# Changes to an antibody Fv against a Capnocytophaga Fic family protein

The target was a Fic family protein from Capnocytophaga, possibly a single domain of it.

Target sequence: QGVENSRSKTQGVKRQGVKRQGVEKARSNKKEKIIERIIAFCQEPHTLQEIAQELGFSDRYKMKRKYINPLLGDVLQMTSVESKNAPTQKYVVISK

Starting Fv, numbered sequentially along each chain: VH: EVQLVESGGGLIQPGGSLRLSCAASGFTFSDSNMSWVRQAPGKGLEWVSVIYLDDETGYADSVKGRFTISRDNSKNTLYLQMSSLRAEDTAVYYCARRAVNGLGYWGQGTMVTVSS VL: DIQMTQSPFTLSASVGDRVTITCRASQSIVRLLNWYQQKPGKAPKLLIYAASNLESGVPSRFSGSESGTDFTLTISSLQPEDFATYYCQQSFDTPYTFGQGTKVEIK

Here is the predicted structure of the unmutated complex.
Amino acid sequence: QGVENSRSKTQGVKRQGVKRQGVEKARSNKKEKIIERIIAFCQEPHTLQEIAQELGFSDRYKMKRKYINPLLGDVLQMTSVESKNAPTQKYVVISK
Amino acid sequence: EVQLVESGGGLIQPGGSLRLSCAASGFTFSDSNMSWVRQAPGKGLEWVSVIYLDDETGYADSVKGRFTISRDNSKNTLYLQMSSLRAEDTAVYYCARRAVNGLGYWGQGTMVTVSS
Amino acid sequence: DIQMTQSPFTLSASVGDRVTITCRASQSIVRLLNWYQQKPGKAPKLLIYAASNLESGVPSRFSGSESGTDFTLTISSLQPEDFATYYCQQSFDTPYTFGQGTKVEIK
């Protein structure tokens, strides 16, 4: 059970270590799994729509802001230089 | 050739404000995630802030509410507006580009000294 | 916040030595770990990204590896230009924290 998280608040200081750790661990585990799935799926180039469908996101732009944009230049790259927002833009794992 | 050149550092009193600039060239600036990283004299690196290509931002807790990262894509310039400066903000401030093609680039840094 | 614990703090070595620096993350960071080299008075230089990928132009004597939340930077045969301070940094979640640094000094 995750209660509470990134702010302190408990009894006076509500954040007890166990509950806060549980919420932050659960969020970290979810993000970890999403990023692993993105990396696995994007071994081949895919559009934002394809990634959203694979991962089950209904809002592909929210997914982009939250999970794709932070990975650009680190583990992901865009395949087209023409327009970052084109629906045909694809994302692939950076390979050396 | 990618270049990042910081400017705007100097000596300022506690409580003061300062705006740092980072002039960028040699890459598509609007497609890049950009960060500020600082280093106090004789100390290690500390991440300060990021602005993503869609202009979402993030901040270290030590500067949240006092510093604002922004950019002007028409001028290829990244900014860090600093206010309510404290002695512990004394550092060399680097701008850095997260690699789009697997390359990391850093400017030479600009020194900010906060002293009474 | 994710803590990055780097060891050793200081390392004395001779030219030709194999040097190993470790960095431990306080949680999983999905290999989103970078290594930087910094010489006095200079900006940091990216060596390794995503735990094990060598940045363009970096000599092949540098390598990175991982096991769980433990990450290692290895210099297979230390050269005179490698005396510097090395930092790890996680890029999984903000704040994108750095380790404390490891200074590699001439023995």
């Amino acid at each position: 059970q995750g209660v509470e998280n990134s702010r302190s608040k408990t009894q006076g200081v509500k954040r007890q270590g166990v509950k806060r750790q549980g919420v932050e661990k659960a969020r970290s585990n979810k993000k970890e799994k999403i990023i692993e799935r993105i990396i696995a799926f994007c071994q081949e180039p895919h559009t934002l729509q394809e990634i959203a469908q694979e991962l089950g996101f209904s809002d592909r732009y929210k997914m982009k802001r939250k999970y794709i944009n932070p990975l650009l230049g680190d583990v992901l790259q865009m395949t087209s230089v023409e327009s970052k927002n084109a629906p045909t833009q694809k994302y692939v794992v950076i390979s050396k | 050739e990618v270049q990042l050149v910081e400017s705007g550092g100097g000596l300022i009193q506690p409580g003061g404000s300062l705006r740092l600039s980072c002039a960028a060239s040699g890459f598509t600036f609007s497609d890049s995630n950009m960060s500020w990283v600082r280093q106090a004299p004789g100390k290690g690196l500390e991440w300060v802030s990021v602005i993503y290509l869609d202009d979402e931002t993030g901040y270290a807790d030590s500067v949240k509410g006092r510093f604002t990262i922004s950019r002007d894509n028409s001028k290829n310039t990244l900014y860090l507006q600093m206010s309510s400066l404290r002695a512990e903000d004394t550092a060399v401030y680097y701008c850095a580009r997260r690699a789009v093609n697997g390359l990391g680039y850093w400017g030479q840094g600009t020194m900010v000294t906060v002293s009474s | 916040d994710i803590q990055m614990t780097q060891s050793p703090f200081t390392l004395s070595a001779s030219v030709g030595d194999r040097v190993t620096i470790t960095c431990r993350a306080s949680q999983s960071i999905v290999r989103l770990l970078n290594w930087y080299q910094q010489k006095p008075g200079k900006a940091p230089k990216l060596l390794i990204y995503a735990a094990s990928n060598l940045e363009s132009g970096v000599p092949s004597r540098f390598s990175g590896s991982e096991s769980g939340t433990d990450f290692t930077l290895t210099i297979s045969s230390l050269q005179p230009e490698d005396f510097a301070t090395y930092y790890c940094q996680q890029s999984f979640d903000t704040p994108y924290t750095f380790g404390q640094g490891t200074k590699v000094e001439i023995k």

All structures here were computer models, and all binding outcomes were predicted from them rather than measured.

## 1. VH position 54

The first candidate changed D to G at position 54 of VH, in CDR-H2. The aspartate had rested against target R65 and hydrogen-bonded to target N69.

Predicted binding was about the same, and the starting design remained the parent. G54 only grazed N69, while VH L53 left target L72 and gained a backbone hydrogen bond to N69, which may have compensated.

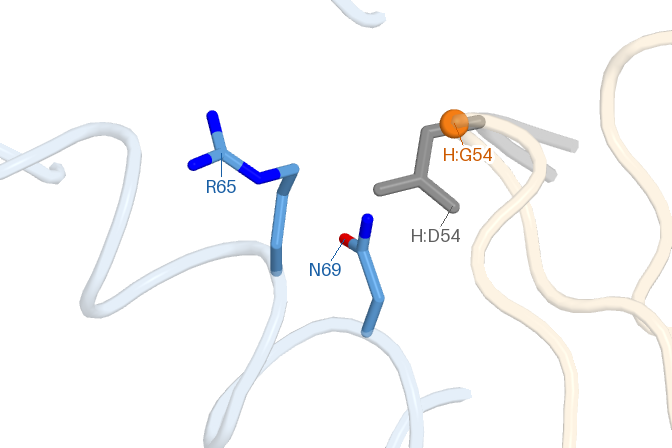
VH D to G at position 54 near target R65 and N69, with the old side chain gray, the new one orange and target residues blue. Here and below, any dashes link polar atoms that lie close in one sampled model; the description keeps to bonds found in a majority of the models.

## 2. VH positions 53 and 54

This candidate combined L to K at position 53 with D to S at position 54 of VH. L53 had touched target N69 and L72, its backbone bonding to K84, while D54 had met R65 and N69.

Computed binding went down sharply, and the pair was dropped. The complex could not be modeled reliably. Adding a positive charge and removing a negative one near target R65 and K84 plausibly caused repulsion.

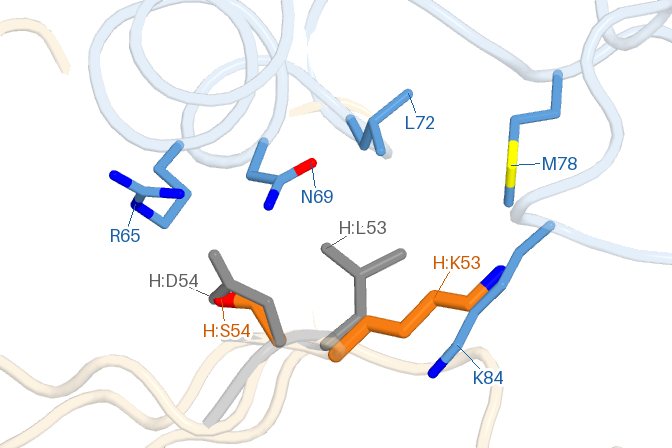
VH L to K at position 53 and D to S at position 54, laid onto the parent's pose near target R65, N69, L72 and K84.

## 3. VL position 93

In CDR-L3, the change was D to T at position 93 of VL. The aspartate had formed a salt bridge with target K31.

Predicted affinity was lower, so D93 stayed. Threonine still hydrogen-bonded to K31, but a neutral hydroxyl probably could not replace the attraction between opposite charges.

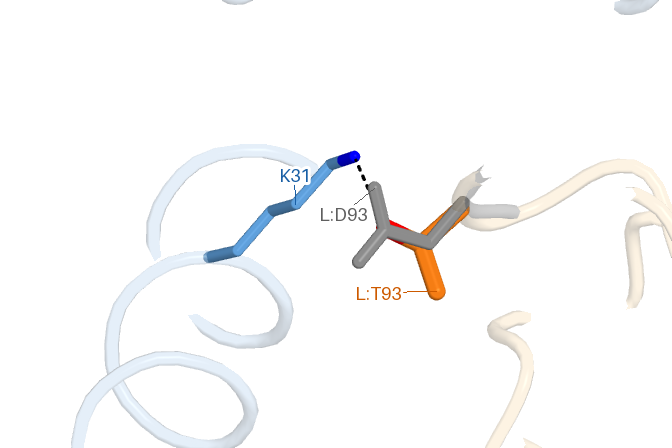
VL D to T at position 93 beside target K31.

## 4. VH positions 56 and 100

VH received E to Q at position 56 and V to T at position 100. E56 had lain against target R65, and V100, in CDR-H3, had brushed target G73, L76, Q77 and I94.

Predicted binding was stronger, and this candidate became the parent. Q56 kept the R65 contact and added a hydrogen bond to its backbone, while T100 remained peripheral. VH D54 settled against N69, and VL L32 lost target L71. Glutamine's amide can donate a hydrogen bond where glutamate cannot, a possible explanation, though neither change was tested alone.

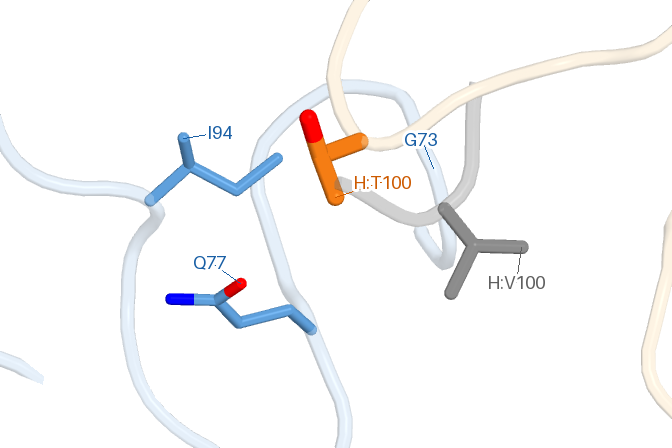
VH V to T at position 100 near target G73, Q77 and I94.

## 5. VH positions 52 and 54

Next came Y to Q at position 52 and D to E at position 54 of VH. Y52 had sat against target P70, and D54 against R65 and N69, with a hydrogen bond to the latter.

The predicted effect was strongly negative, and the parent was kept. Yet Q52 still met P70, E54 kept the aspartate's partners and added a salt bridge to target K64, and VH Q56 bonded to N69. The losses lay in CDR-H1, where VH S30, D31 and N33 lost their links to target K84, M78 and L72, respectively. Local gains apparently did not pay for disturbing the neighboring loop.

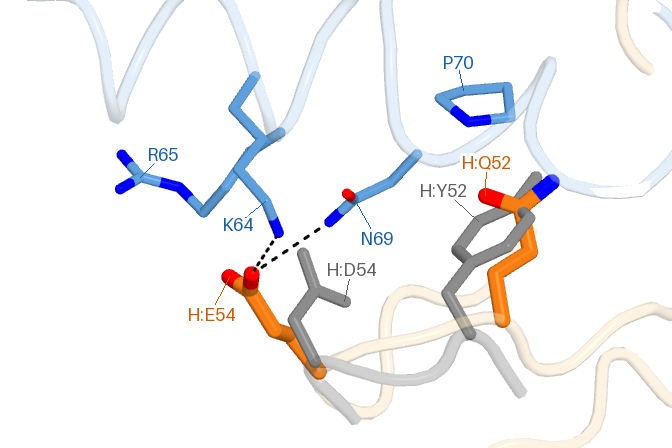
VH D to E at position 54 and Y to Q at position 52 near target K64, R65, N69 and P70.

## 6. VH position 101 and VL position 91

This candidate paired N to L at position 101 of VH with S to A at position 91 of VL. N101 had only skimmed target I94, whereas S91 had hydrogen-bonded to target D74.

Predicted affinity was much lower, and both changes were discarded. No dependable arrangement emerged. Alanine lacks the hydroxyl that bonded to D74, a plausible cost, but the leucine may also have contributed.

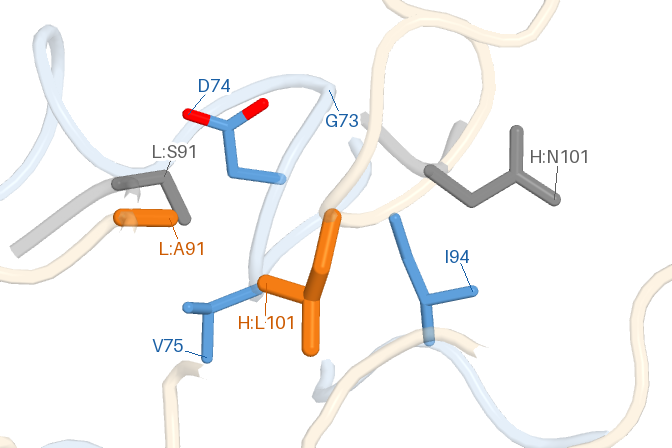
VH N to L at position 101 and VL S to A at position 91 near target D74 and I94.

## 7. VH position 101 and VL position 49

Here N to L at position 101 of VH accompanied Y to R at position 49 of VL. N101 had lightly touched target I94, and Y49, a framework residue, had grazed D74, I94, S95 and K96.

Computed binding again fell steeply, leaving the parent in place. The binder's placement was uncertain. Arginine may have suited neither hydrophobic I94 nor positive K96. The leucine shared with the previous candidate was also suspect, but was never isolated.

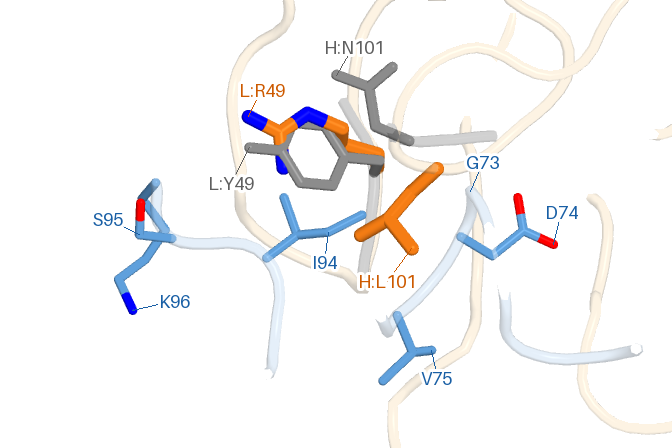
VH N to L at position 101 and VL Y to R at position 49 near target D74, I94 and K96.

## 8. VH position 54

The sole change was D to L at position 54 of VH, replacing the residue that touched target R65 and hydrogen-bonded to N69.

Predicted binding was far weaker, so the aspartate was retained. Modeling gave no trustworthy complex. Leucine's side chain cannot form hydrogen bonds and was probably a poor match for this polar, positively charged patch.

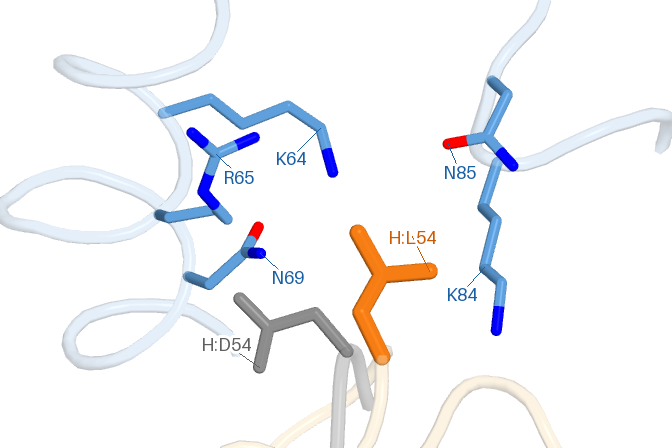
VH D to L at position 54, laid onto the parent's pose near target K64, R65 and N69.

## 9. VH position 53

This candidate carried L to F at position 53 of VH. The leucine had nestled among target N69, L72 and K84, its backbone bonding to K84.

The predicted effect was large and negative, and L53 stayed. No clear binding mode was found. Since phenylalanine is also hydrophobic, shape was the likelier problem: a rigid ring may not have fitted leucine's space.

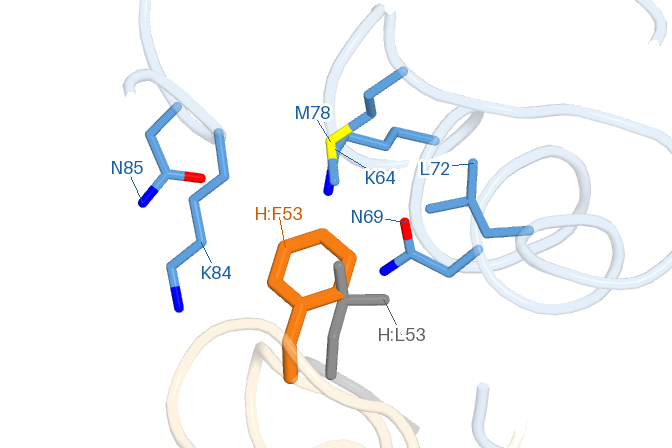
VH L to F at position 53 near target N69, L72 and K84.

## 10. VH position 33 and VL position 30

The changes were N to G at position 33 of VH and V to I at position 30 of VL. N33 had hydrogen-bonded to the backbone of target N69 and L72. V30 had rested on the target helix at E32, I35 and E36.

Computed binding dropped heavily, and neither change was kept. The model did not settle on a reliable complex. Glycine removed the side chain that gripped the target backbone, and isoleucine may have crowded the helix, so either could have been responsible.

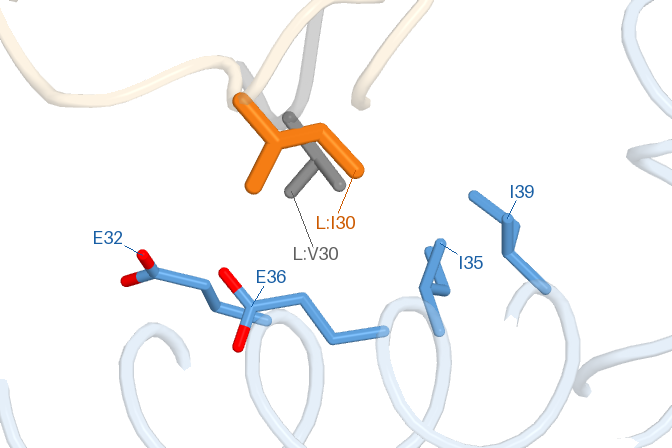
VL V to I at position 30, laid onto the parent's pose near target E32, I35 and E36.

## 11. VH position 98 and VL position 32

This candidate joined R to L at position 98 of VH with L to H at position 32 of VL. R98 had bonded to the backbone of target P70 and lain against G73 and D74. L32 had touched target V75.

Predicted affinity was far lower, so the parent stood. The docking was uncertain. Both changes plausibly mismatched their surroundings, removing a positive charge beside acidic D74 and putting a polar ring against hydrophobic V75.

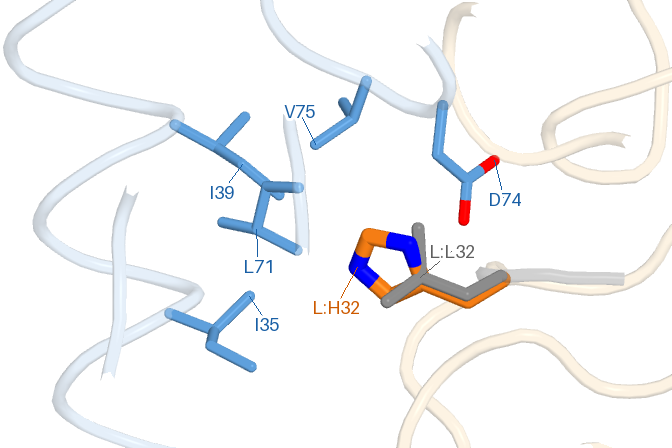
VL L to H at position 32, laid onto the parent's pose near target I35, L71 and V75.

## 12. VH position 52

The change was Y to W at position 52 of VH, where tyrosine had leaned on target P70.

Predicted binding was much weaker, and tyrosine was retained. W52 still reached P70, but VH N33 and Q56 lost their hydrogen bonds to the backbone of target L72 and R65, and VH D54 sat less closely against N69. As with glutamine here, touching P70 was not enough. Tyrosine's particular shape may have kept its neighbors in register.

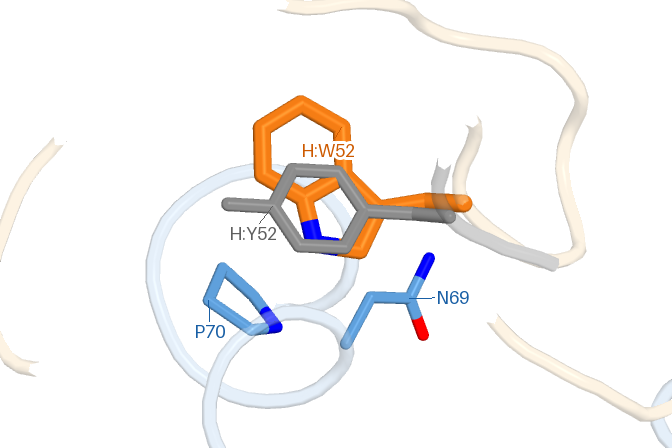
VH Y to W at position 52 near target N69 and P70.

## 13. VH position 53 and VL position 93

This candidate combined L to F at position 53 of VH with D to F at position 93 of VL. L53 had contacted target N69, L72 and K84, and D93 had paired with target K31.

Computed binding went far down, and the pair was set aside. No convincing complex formed. VH F53 had already produced a large drop alone, so any further cost from removing the K31 salt bridge could not be judged.

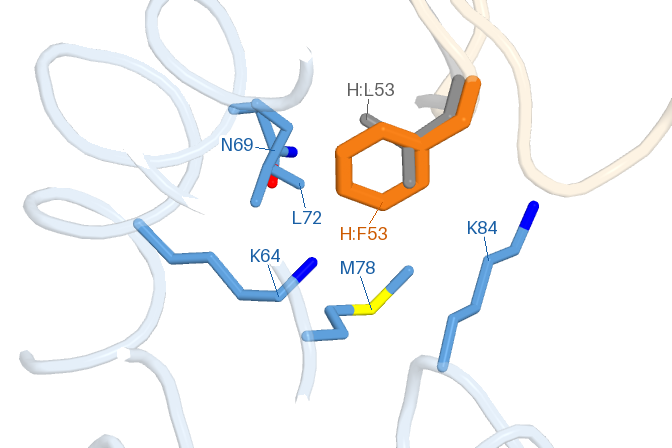
VH L to F at position 53, laid onto the parent's pose near target N69, L72 and K84.

## 14. VH positions 30 and 102

VH received S to E at position 30 and G to R at position 102. The backbone of S30 had bonded to target K84, while G102 had made no consistent target contact.

The predicted effect was heavily negative, and neither change went forward. The binder's position was poorly defined, and the contacts did not explain why. Glutamate near a lysine looked reasonable, but replacing glycine may have strained CDR-H3.

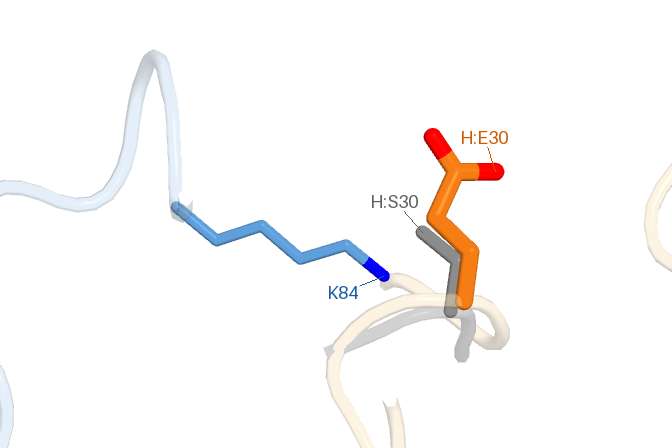
VH S to E at position 30 beside target K84.

## 15. VL position 30

In CDR-L1, the change was V to Y at position 30 of VL. Valine had sat against target E32, I35 and E36.

Predicted affinity fell greatly, so valine remained. The complex could not be placed with confidence. Tyrosine was probably too bulky this close to the helix, consistent with the earlier candidate that included isoleucine here.

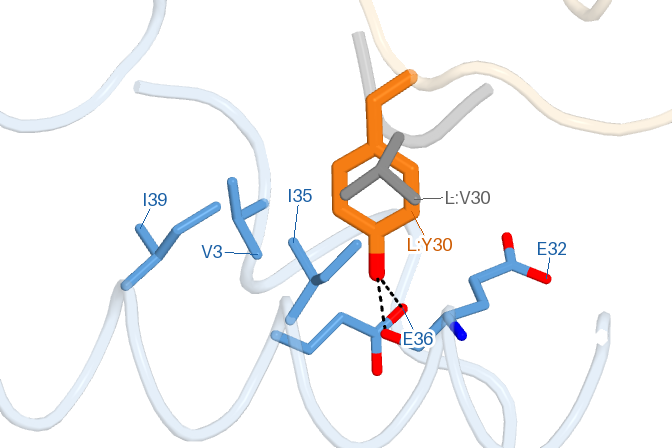
VL V to Y at position 30 near target E32, I35 and E36.

## 16. VH position 54

D to G at position 54 of VH returned, now in the parent carrying VH Q56 and T100. The aspartate had lain against target R65 and N69 and hydrogen-bonded to N69.

This time predicted binding was far weaker, and D54 was kept. Glycine made no lasting contact, and VH D31, N33 and L53 lost their contact with target M78 and their bonds to L72 and K84, respectively. A change tolerated in the starting design thus proved costly here, perhaps because the loops now depended more on D54 for their position.

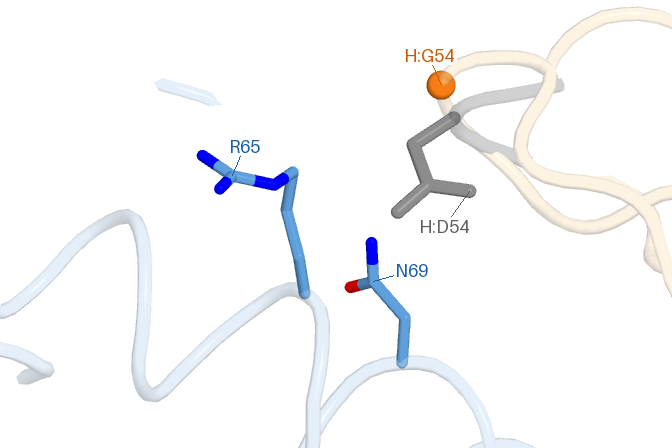
VH D to G at position 54 near target R65 and N69.

## 17. VL position 91

This candidate changed S to T at position 91 of VL. The serine had hydrogen-bonded to target D74.

Computed binding went up, making this the new parent. T91 kept the same bond, so the contacts alone did not explain the gain. Threonine's extra methyl group may have steadied the hydroxyl.

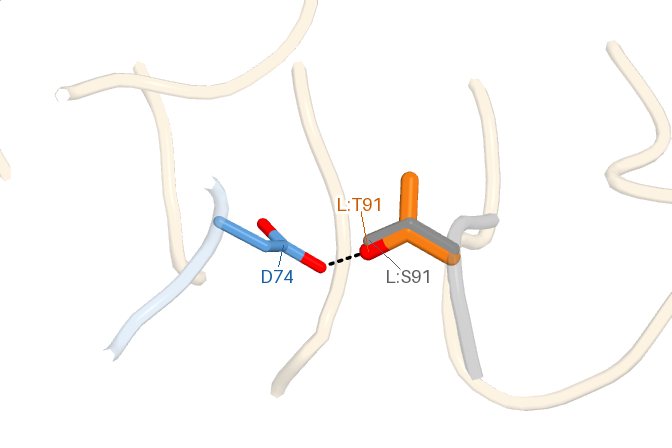
VL S to T at position 91 beside target D74.

## 18. VL positions 31 and 49

VL received R to I at position 31 and Y to W at position 49. R31 had made no persistent target contact, and Y49 had rested against target I94.

Predicted affinity was higher, and both changes were carried forward. I31 reached target I39, W49 stayed against I94, and VL L32 regained target L71. Broader hydrophobic contact was the likely reason, although the credit could not be divided between the changes.

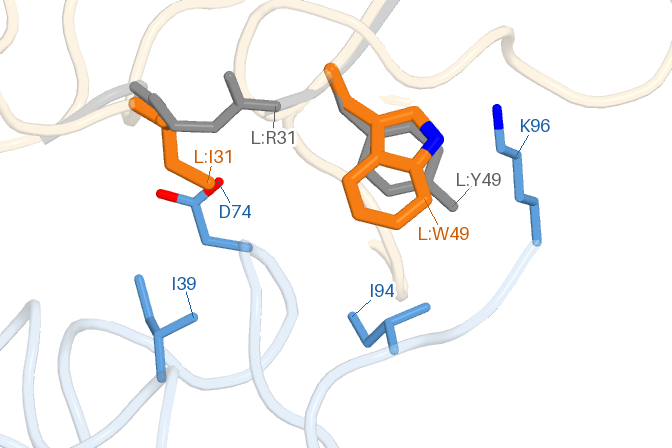
VL Y to W at position 49 and R to I at position 31 near target I39, D74, I94 and K96.

## The final design and what the target favored

Candidate 18 was the best overall, with a confidently modeled interface and far stronger predicted binding than the start. It carried VH Q56 and T100 and VL I31, W49 and T91.

Final sequence: VH: EVQLVESGGGLIQPGGSLRLSCAASGFTFSDSNMSWVRQAPGKGLEWVSVIYLDDQTGYADSVKGRFTISRDNSKNTLYLQMSSLRAEDTAVYYCARRATNGLGYWGQGTMVTVSS VL: DIQMTQSPFTLSASVGDRVTITCRASQSIVILLNWYQQKPGKAPKLLIWAASNLESGVPSRFSGSESGTDFTLTISSLQPEDFATYYCQQTFDTPYTFGQGTKVEIK

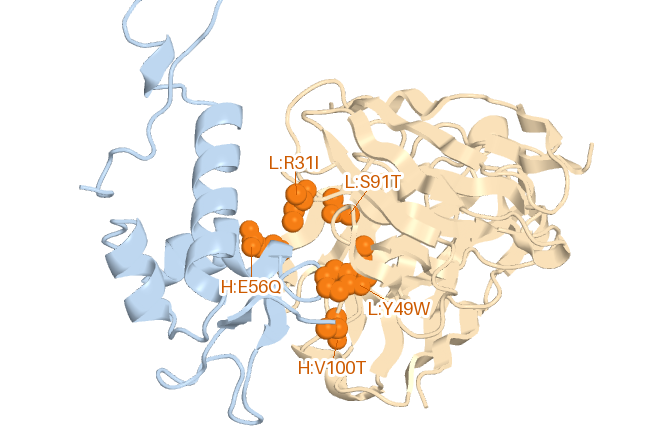
The whole final complex, with the target pale blue, the binder pale orange and side chains that differ from the start as orange spheres.

Along the target helix from K31 to I39, the predictions favored an acidic VL D93 opposite K31, a small V30 and hydrophobic I31, L32 and F92. L32 also reached target L71 and V75, while aromatic VL W49 covered I94. Target D74 was met by positive VH R98 and a hydroxyl at VL position 91, preferably threonine.

Around target R65 to L72 and K84, the predictions favored a precise fit from VH: Y52 against P70, L53 among N69, L72 and K84, and polar N33, D54 and Q56 supplying hydrogen bonds. Several of these preferences rested on paired changes or modeled contacts alone.

The predictions argued against larger rings at VH positions 52 and 53 or VL position 30, against leucine or, in the later parent, glycine at VH position 54, and against losing the charge opposite target K31. They favored modest changes that preserved the hydrogen-bond network and extended hydrophobic contact at its edge.